Substitutions in a minibinder against a TusA family sulfurtransferase

The target, a sulfurtransferase TusA family protein from Actinomycetes: MSASVEELKALESPVVVDARGVSCPGPILAAKKQISGVPVGNVMQVLATDSGTLKDIPAWCKKMGHEYLGSFEEAGSINLFLRKAK

The starting design, a 91-residue minibinder: SNNSKKSKKLQKIIKKRMKRIIKLLQKMLKKLRSGKIKEAKKIFKELKKLFKKLRKKIAQLDDDEAEEFYDDLDIIEFIMEYNIKEAEAAQ

Predicted structure:
């Protein structure tokens, strides 16, 4: 079960990846590029507009062993959150 | 040096072919989302052939130069296979 919008907004100091306006597979490629610099246990926030991210990002997290925390849509943007597990 | 110039030229070819693969993937995804799974599977087969050819090209780079390209292709292939599987399950 995904975290609530309030819980997601309360997450500390996420590494933000802005992939708005970028079509699949761009958002995941951008996340992959940045995740190597994220310490284990820290949160990454992906900003996107391609609705395919709602399925692709959680699936990628499962494949990589990262924890998918949830998402919300606000002001025309999708905000997806994951925690680096390893 | 000549090795540096050859490597940069090869990387440009790989990036260009990667862009072609990404465009075909996007076409495949559009077919899936419109319910045209048979047409999407034809593109899937073409993409598998292009992945094989591109991996052979990437193998010509030194390991450290090749790693990012392999990682990107692995993600693209994952997305391709995941979306075909999900579309088939929804039939």
């Amino acid at each position: 079960m995904s975290a609530s919008v309030e819980e997601l907004k309360a997450l500390e100091s996420p590494v933000v990846v802005d992939a708005r306006g970028v079509s699949c597979p761009g958002p995941i490629l951008a996340a992959k590029k940045q995740i190597s610099g994220v310490p284990v246990g820290n949160v990454m926030q992906v900003l996107a507009t391609d609705s395919g991210t709602l399925k692709d990002i959680p699936a990628w997290c499962k494949k990589m062993g990262h924890e998918y925390l949830g998402s919300f849509e606000e002001a025309g943007s999708i905000n997806l959150f994951l925690r680096k597990a390893k | 040096s000549n090795n540096s110039k050859k490597s940069k030229k090869l990387q440009k070819i790989i990036k260009k072919r990667m862009k072609r693969i990404i465009k075909l993937l996007q076409k495949m995804l559009k077919k899936l989302r419109s319910g045209k799974i048979k047409e999407a599977k034809k593109i899937f087969k073409e993409l598998k052939k292009l992945f094989k050819k591109l991996r052979k090209k990437i193998a010509q780079l030194d390991d450290d130069e090749a790693e990012e390209f392999y990682d990107d292709l692995d993600i693209i292939e994952f997305i391709m296979e995941y979306n075909i599987k999900e579309a088939e399950a929804a039939q």

The site on the target comprised loop residues S23, C24, P25 and D50, and helical residues I28, L29, K32, K33, G52, K55, D56, A59, W60 and K63. The binder's first helix lay against target C24 and P25, while its third ran across the helical surface. All structures and effects described here were computed, and none was confirmed by experiment. Each round modified the working design, the best so far, and was compared with it.

Round 1 introduced D71E, Y82F and N83R in the third helix, and the predicted effect was positive. The longer E71 added a salt bridge to target K32, while F82 kept the tyrosine's contacts with target K55 and A59. R83 replaced a hydrogen bond to target D56 with a salt bridge and bonded to the target's G52 backbone. Binder E86 also paired with target K55. The added charge pairing may have helped, and all three substitutions entered the working design.

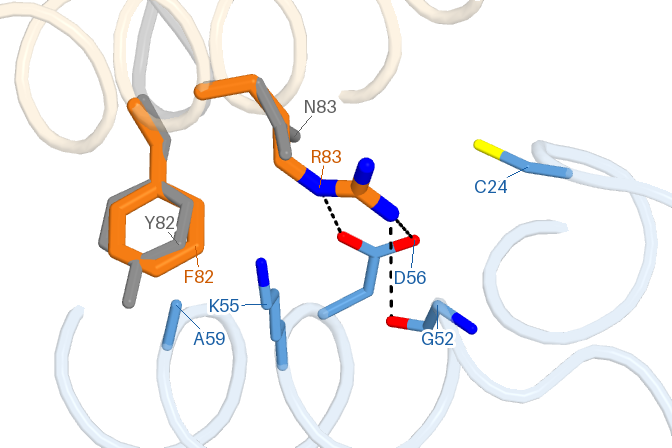
Y82F and N83R near target G52, K55, D56 and A59, with old side chains gray, new ones orange and target residues blue. Only one of the repeated predictions is pictured each time, with dashes for its possible hydrogen bonds; only those that persist from model to model count as bonds in the text.

Round 2, with E71A, I76Q and F82V, underperformed badly in silico. A71 gave up the salt bridge to target K32, Q76 shifted from target P25 to L29, and V82 had no lasting contact. Shortening positions 71 and 82 probably left both out of effective reach.

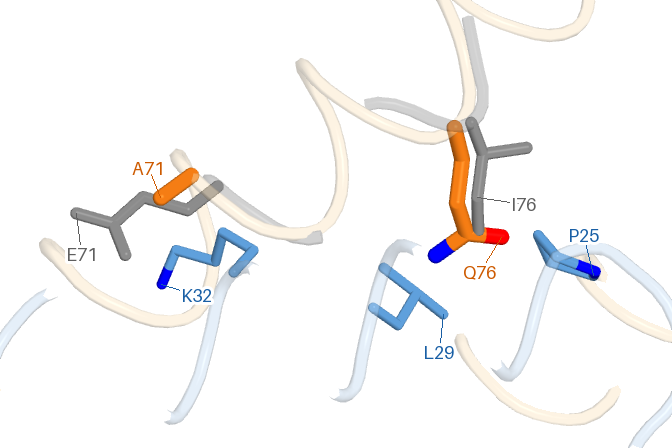
I76Q and E71A with target P25, L29 and K32.

In round 3, I76L, F82I and R83D had a negative predicted effect. L76 touched both P25 and L29 of the target, but I82 only grazed target A59. D83 paired with target K55 while sitting near the equally negative D56, a likely source of repulsion.

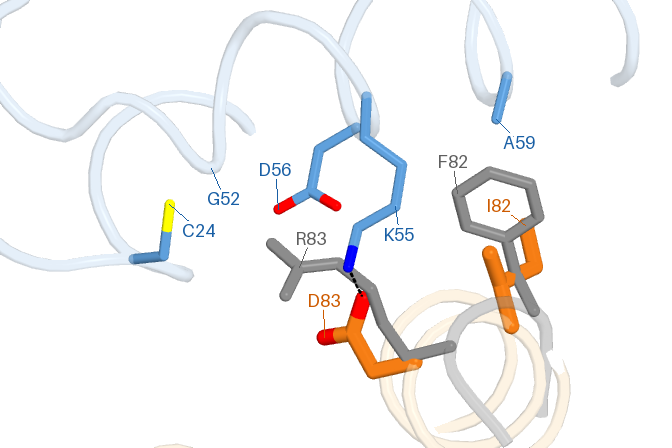
R83D and F82I with target G52, K55, D56 and A59.

Round 4 combined L25Q, F78Y and I79F, and underperformed by a wide margin in silico. Q25, in the first helix, added a hydrogen bond to the target's C24 backbone. F79 left target C24 and P25 for D56, A59 and W60, while Y78 lost target A59 and W60 and kept only K63. Binder I22 also came off target P25. The larger ring at 79 may have displaced its neighbor.

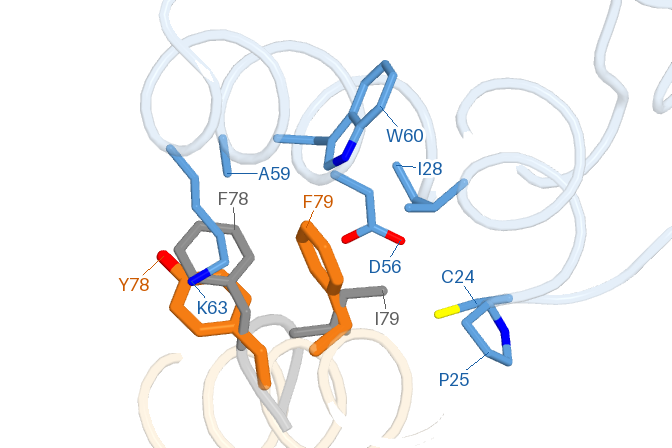
I79F and F78Y with target P25, I28, A59, W60 and K63.

D72F and R83Q followed in round 5, with a negative predicted effect. F72 still lay against target L29 but could not form the aspartate's salt bridge to target K32. Q83 held target D56 by a hydrogen bond instead of a salt bridge and lost the G52 backbone bond. Removing these charge pairs together may have been the cost.

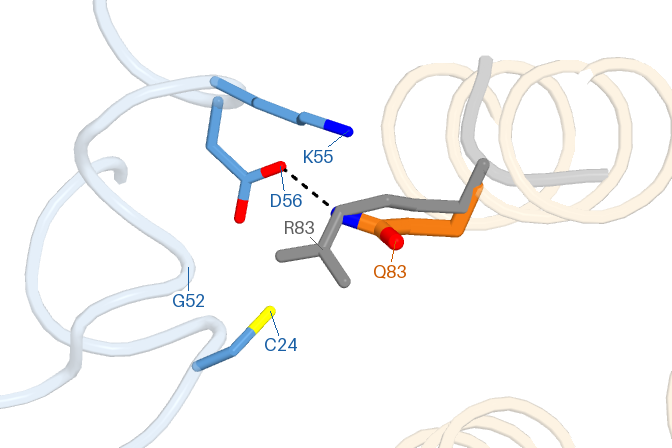
R83Q with target G52, K55 and D56.

Round 6 tried D72G, I76V and F78M, which underperformed in silico. M78 preserved the ring's contacts with target A59, W60 and K63. However, G72 lost the salt bridge to target K32 and most contact with L29, and V76 fell away from target P25. The smaller residues plausibly thinned the interface, and glycine also tends to destabilize helices.

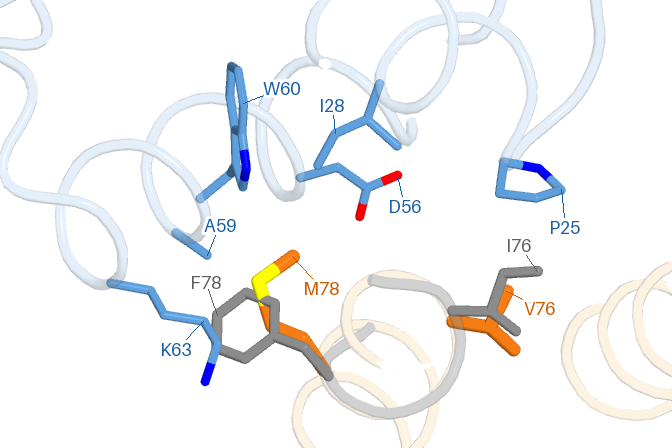
F78M and I76V with target P25, A59, W60 and K63.

For I22M, Q26I and F78S in round 7, the predicted effect was strongly negative. M22 stayed against target P25, but I26 had no side-chain polar group to keep the hydrogen bond to the target's C24 backbone. S78 bonded to target K63 while leaving A59 and W60, apparently a poor exchange for nonpolar coverage.

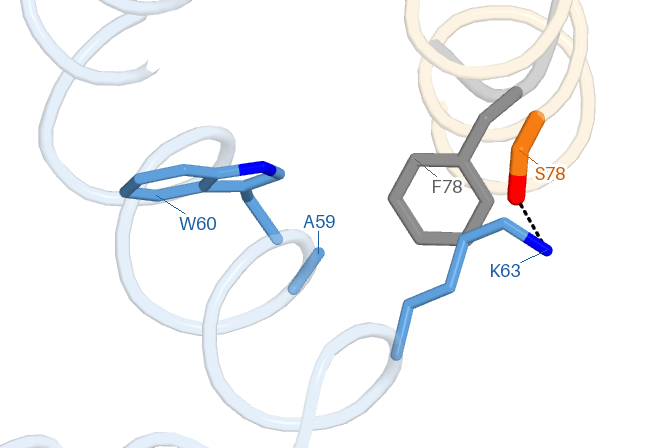
F78S with target A59, W60 and K63.

Round 8 made F78R and F82Y, and the pair underperformed heavily in silico. R78 abandoned the ring's packing and placed a positive charge near target K63. Y82 hydrogen-bonded to target K55 but lost A59. Neither position now covered that alanine, which, together with charge repulsion, could explain the drop.

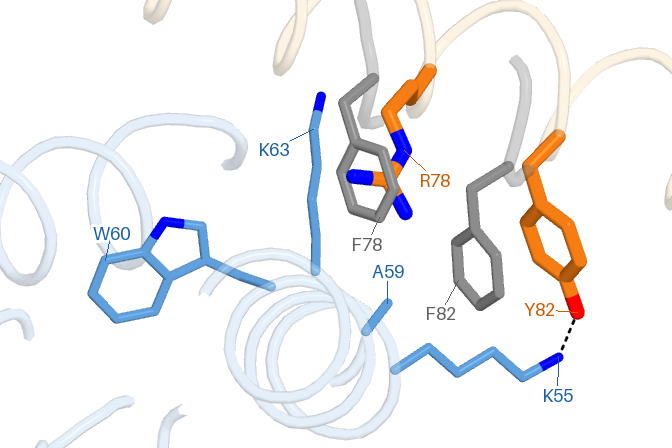
F78R and F82Y with target K55, A59, W60 and K63.

In round 9, E68Y, I79T and F82L gave a large negative predicted effect. Position 68 remained marginal, just brushing target K32. The smaller, more polar T79 kept target C24 but lost P25 and I28, and L82 only skimmed target K55, D56 and A59. Looser packing at 79 and 82 seemed the likeliest cause.

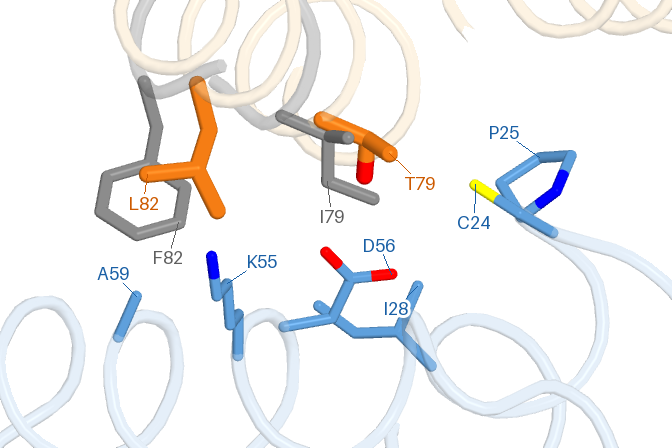
I79T and F82L with target C24, P25, I28, K55 and A59.

Round 10 brought I75M, F78L and E86Q, and underperformed sharply in silico. M75 added target W60 to the isoleucine's contacts with I28, L29 and K32. L78 lost target A59, and the neutral Q86 still touched target K55 but without a salt bridge. These modest changes did not clearly account for so large a decline.

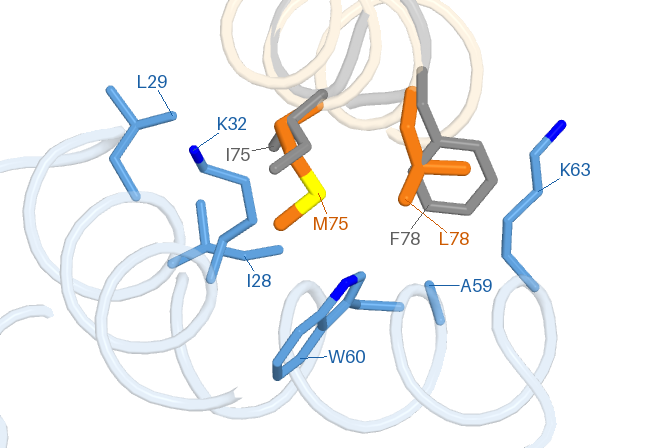
I75M and F78L with target I28, L29, K32, A59 and W60.

I75K and F82W, in round 11, had a strongly negative predicted effect. The binder could not be placed reliably, so its new contacts were unknown. A lysine where I75 had met target I28, L29 and K32 might bury a charge beside a like one, and tryptophan might be too bulky against target K55 and A59.

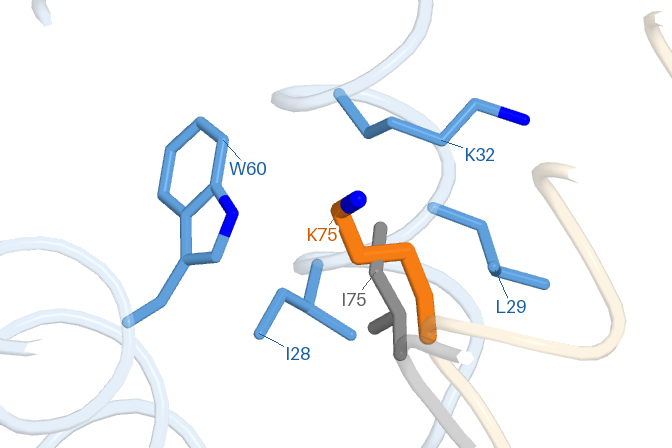
I75K with target I28, L29, K32 and W60.

Round 12 tested K53E, D63P and E68D, and the predicted effect was neutral. Binder positions 53, in the second helix, and 63, in the third, had no consistent target contact before or after. D68 grazed target K32, much as the glutamate had. Their peripheral placement probably explained the tolerance, and the working design was unchanged.

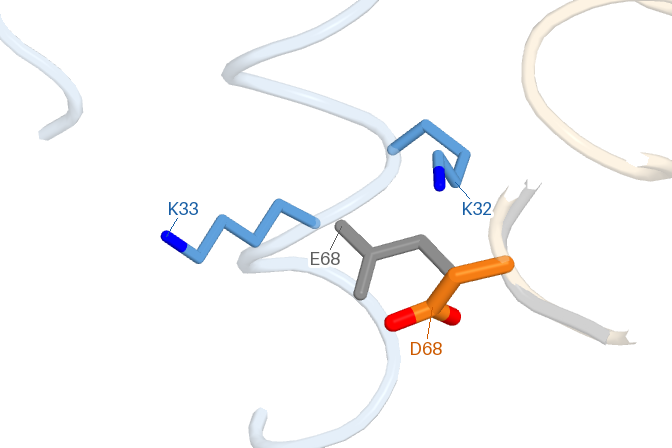
E68D with target K32 and K33.

With I75V, R83T and E86R, round 13 underperformed in silico. V75 retained target I28, L29 and K32, though with a smaller side chain. T83 hardly reached target D56, and R86 took over the salt bridge to it while giving up the one to target K55. Moving that charge pair along the helix apparently did not offset the losses.

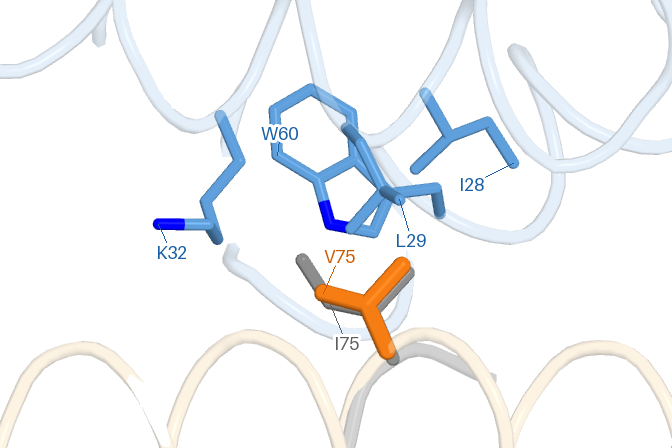
I75V with target I28, L29, K32 and W60.

Round 14 paired L25Y with I79L and outperformed the working design in silico. Y25 rested against target P25 as the leucine had, and aromatic rings often stack well on proline. L79 kept target I28 and exchanged C24 and P25 for D56. Binder L29, I75 and F78 lost contact with target C24, I28 and W60, respectively, so any gain presumably lay in the quality of the fit. Both substitutions were carried forward.

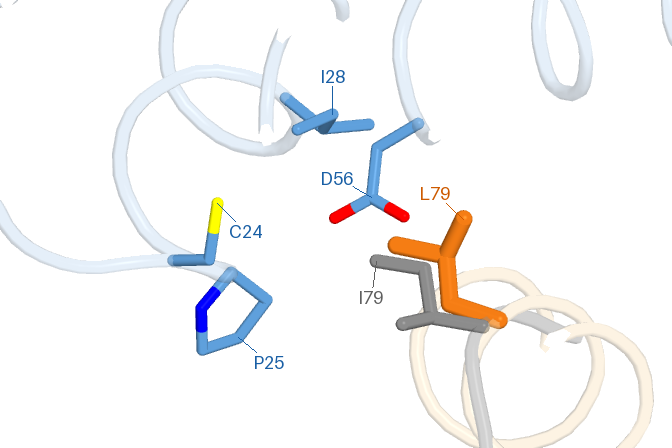
I79L with target C24, P25, I28 and D56.

In round 15, F44K, R83N and E86L had a positive predicted effect and were adopted together. K44, in the second helix, stayed clear of the target like the phenylalanine before it. N83 returned to a hydrogen bond with target D56, and L86 lay against target K55, perhaps along its nonpolar stem. Both positions gave up salt bridges, but binder R33 gained one with target D50, binder L29 regained target C24, and I75 reached target W60. A better overall seating may have outweighed the losses.

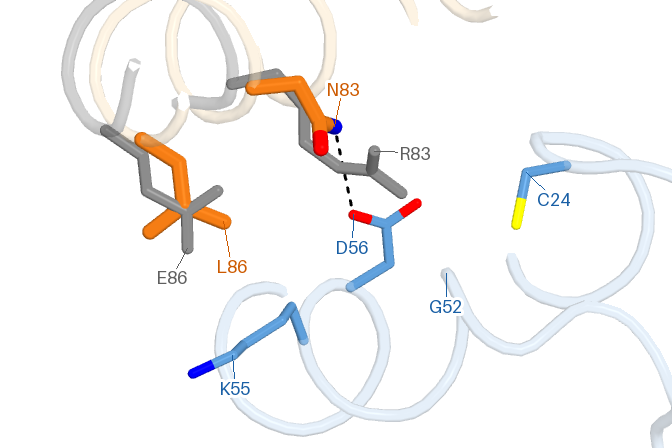
R83N and E86L with target G52, K55 and D56.

Round 16 applied Q26S, I75D and L79W, which underperformed severely in silico. No dependable binding geometry emerged. Serine may have been too short for the bond to the target's C24 backbone, aspartate too polar against target L29 and W60, and tryptophan too large beside target I28.

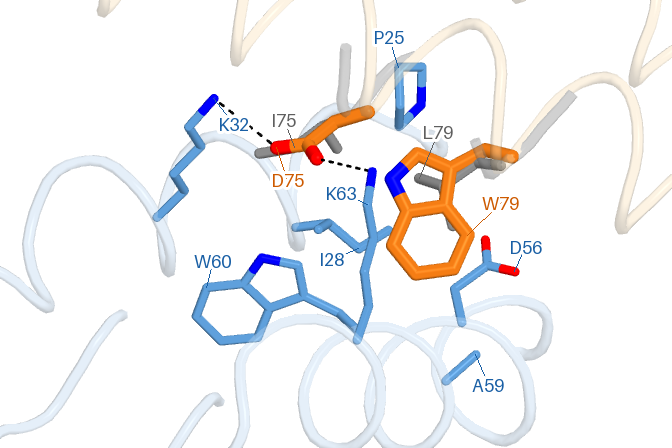
L79W and I75D with target I28, K32, D56 and W60.

Round 17 made F78A and L79I, and the predicted effect was strongly negative. I79 touched the same target residues as the leucine, I28 and D56, whereas A78 lost target A59 and kept only K63. The missing ring was the more visible change, although the two substitutions were not separated.

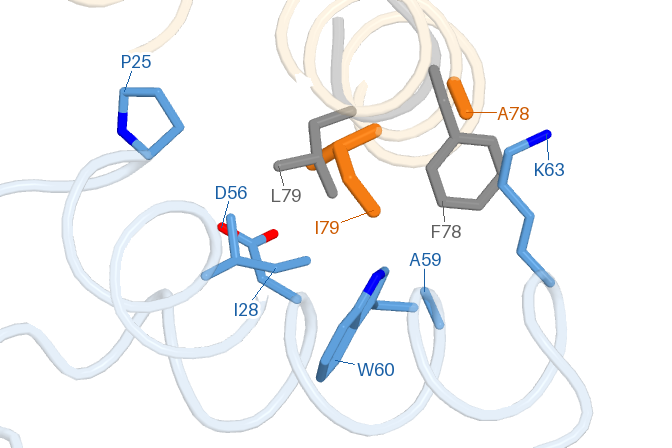
L79I and F78A with target I28, D56, A59 and K63.

The best design overall came from round 15. It carried L25Y, F44K, D71E, I79L, Y82F and E86L, had a confidently predicted interface, and far outperformed the starting design in silico.

Its sequence: SNNSKKSKKLQKIIKKRMKRIIKLYQKMLKKLRSGKIKEAKKIKKELKKLFKKLRKKIAQLDDDEAEEFYEDLDIIEFLMEFNIKLAEAAQ

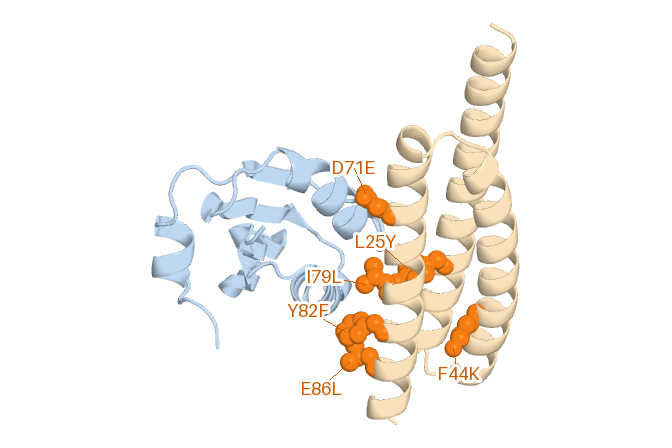
The whole final complex, with the target pale blue, the binder pale orange and side chains that differ from the start as orange spheres.

Because substitutions always came in groups, the preferences at single positions remained inferences. The predictions favored a nonpolar face on the binder's third helix: isoleucine at 75 against target L29, K32 and W60, isoleucine at 76 against target L29, leucine at 79 against target I28, and phenylalanines at 78 and 82 flanking target A59. Every round that replaced I75, F78 or F82 underperformed. On the first helix, they favored I22 and Y25 against target P25, with L29 beside target C24 and Q26 bonded to its backbone.

Around that core, the predictions favored acidic residues at binder 71 and 72 for target K32, and retained R33 for target D50. Salt bridges at the far end appeared optional, since N83 bonded to target D56 and L86 against target K55 served in the best design. The changes to avoid, on this computed evidence, were charge at 75, small or charged residues at 78, aliphatic residues at 82, large aromatics or threonine at 79, and like charges beside target D56 or K63.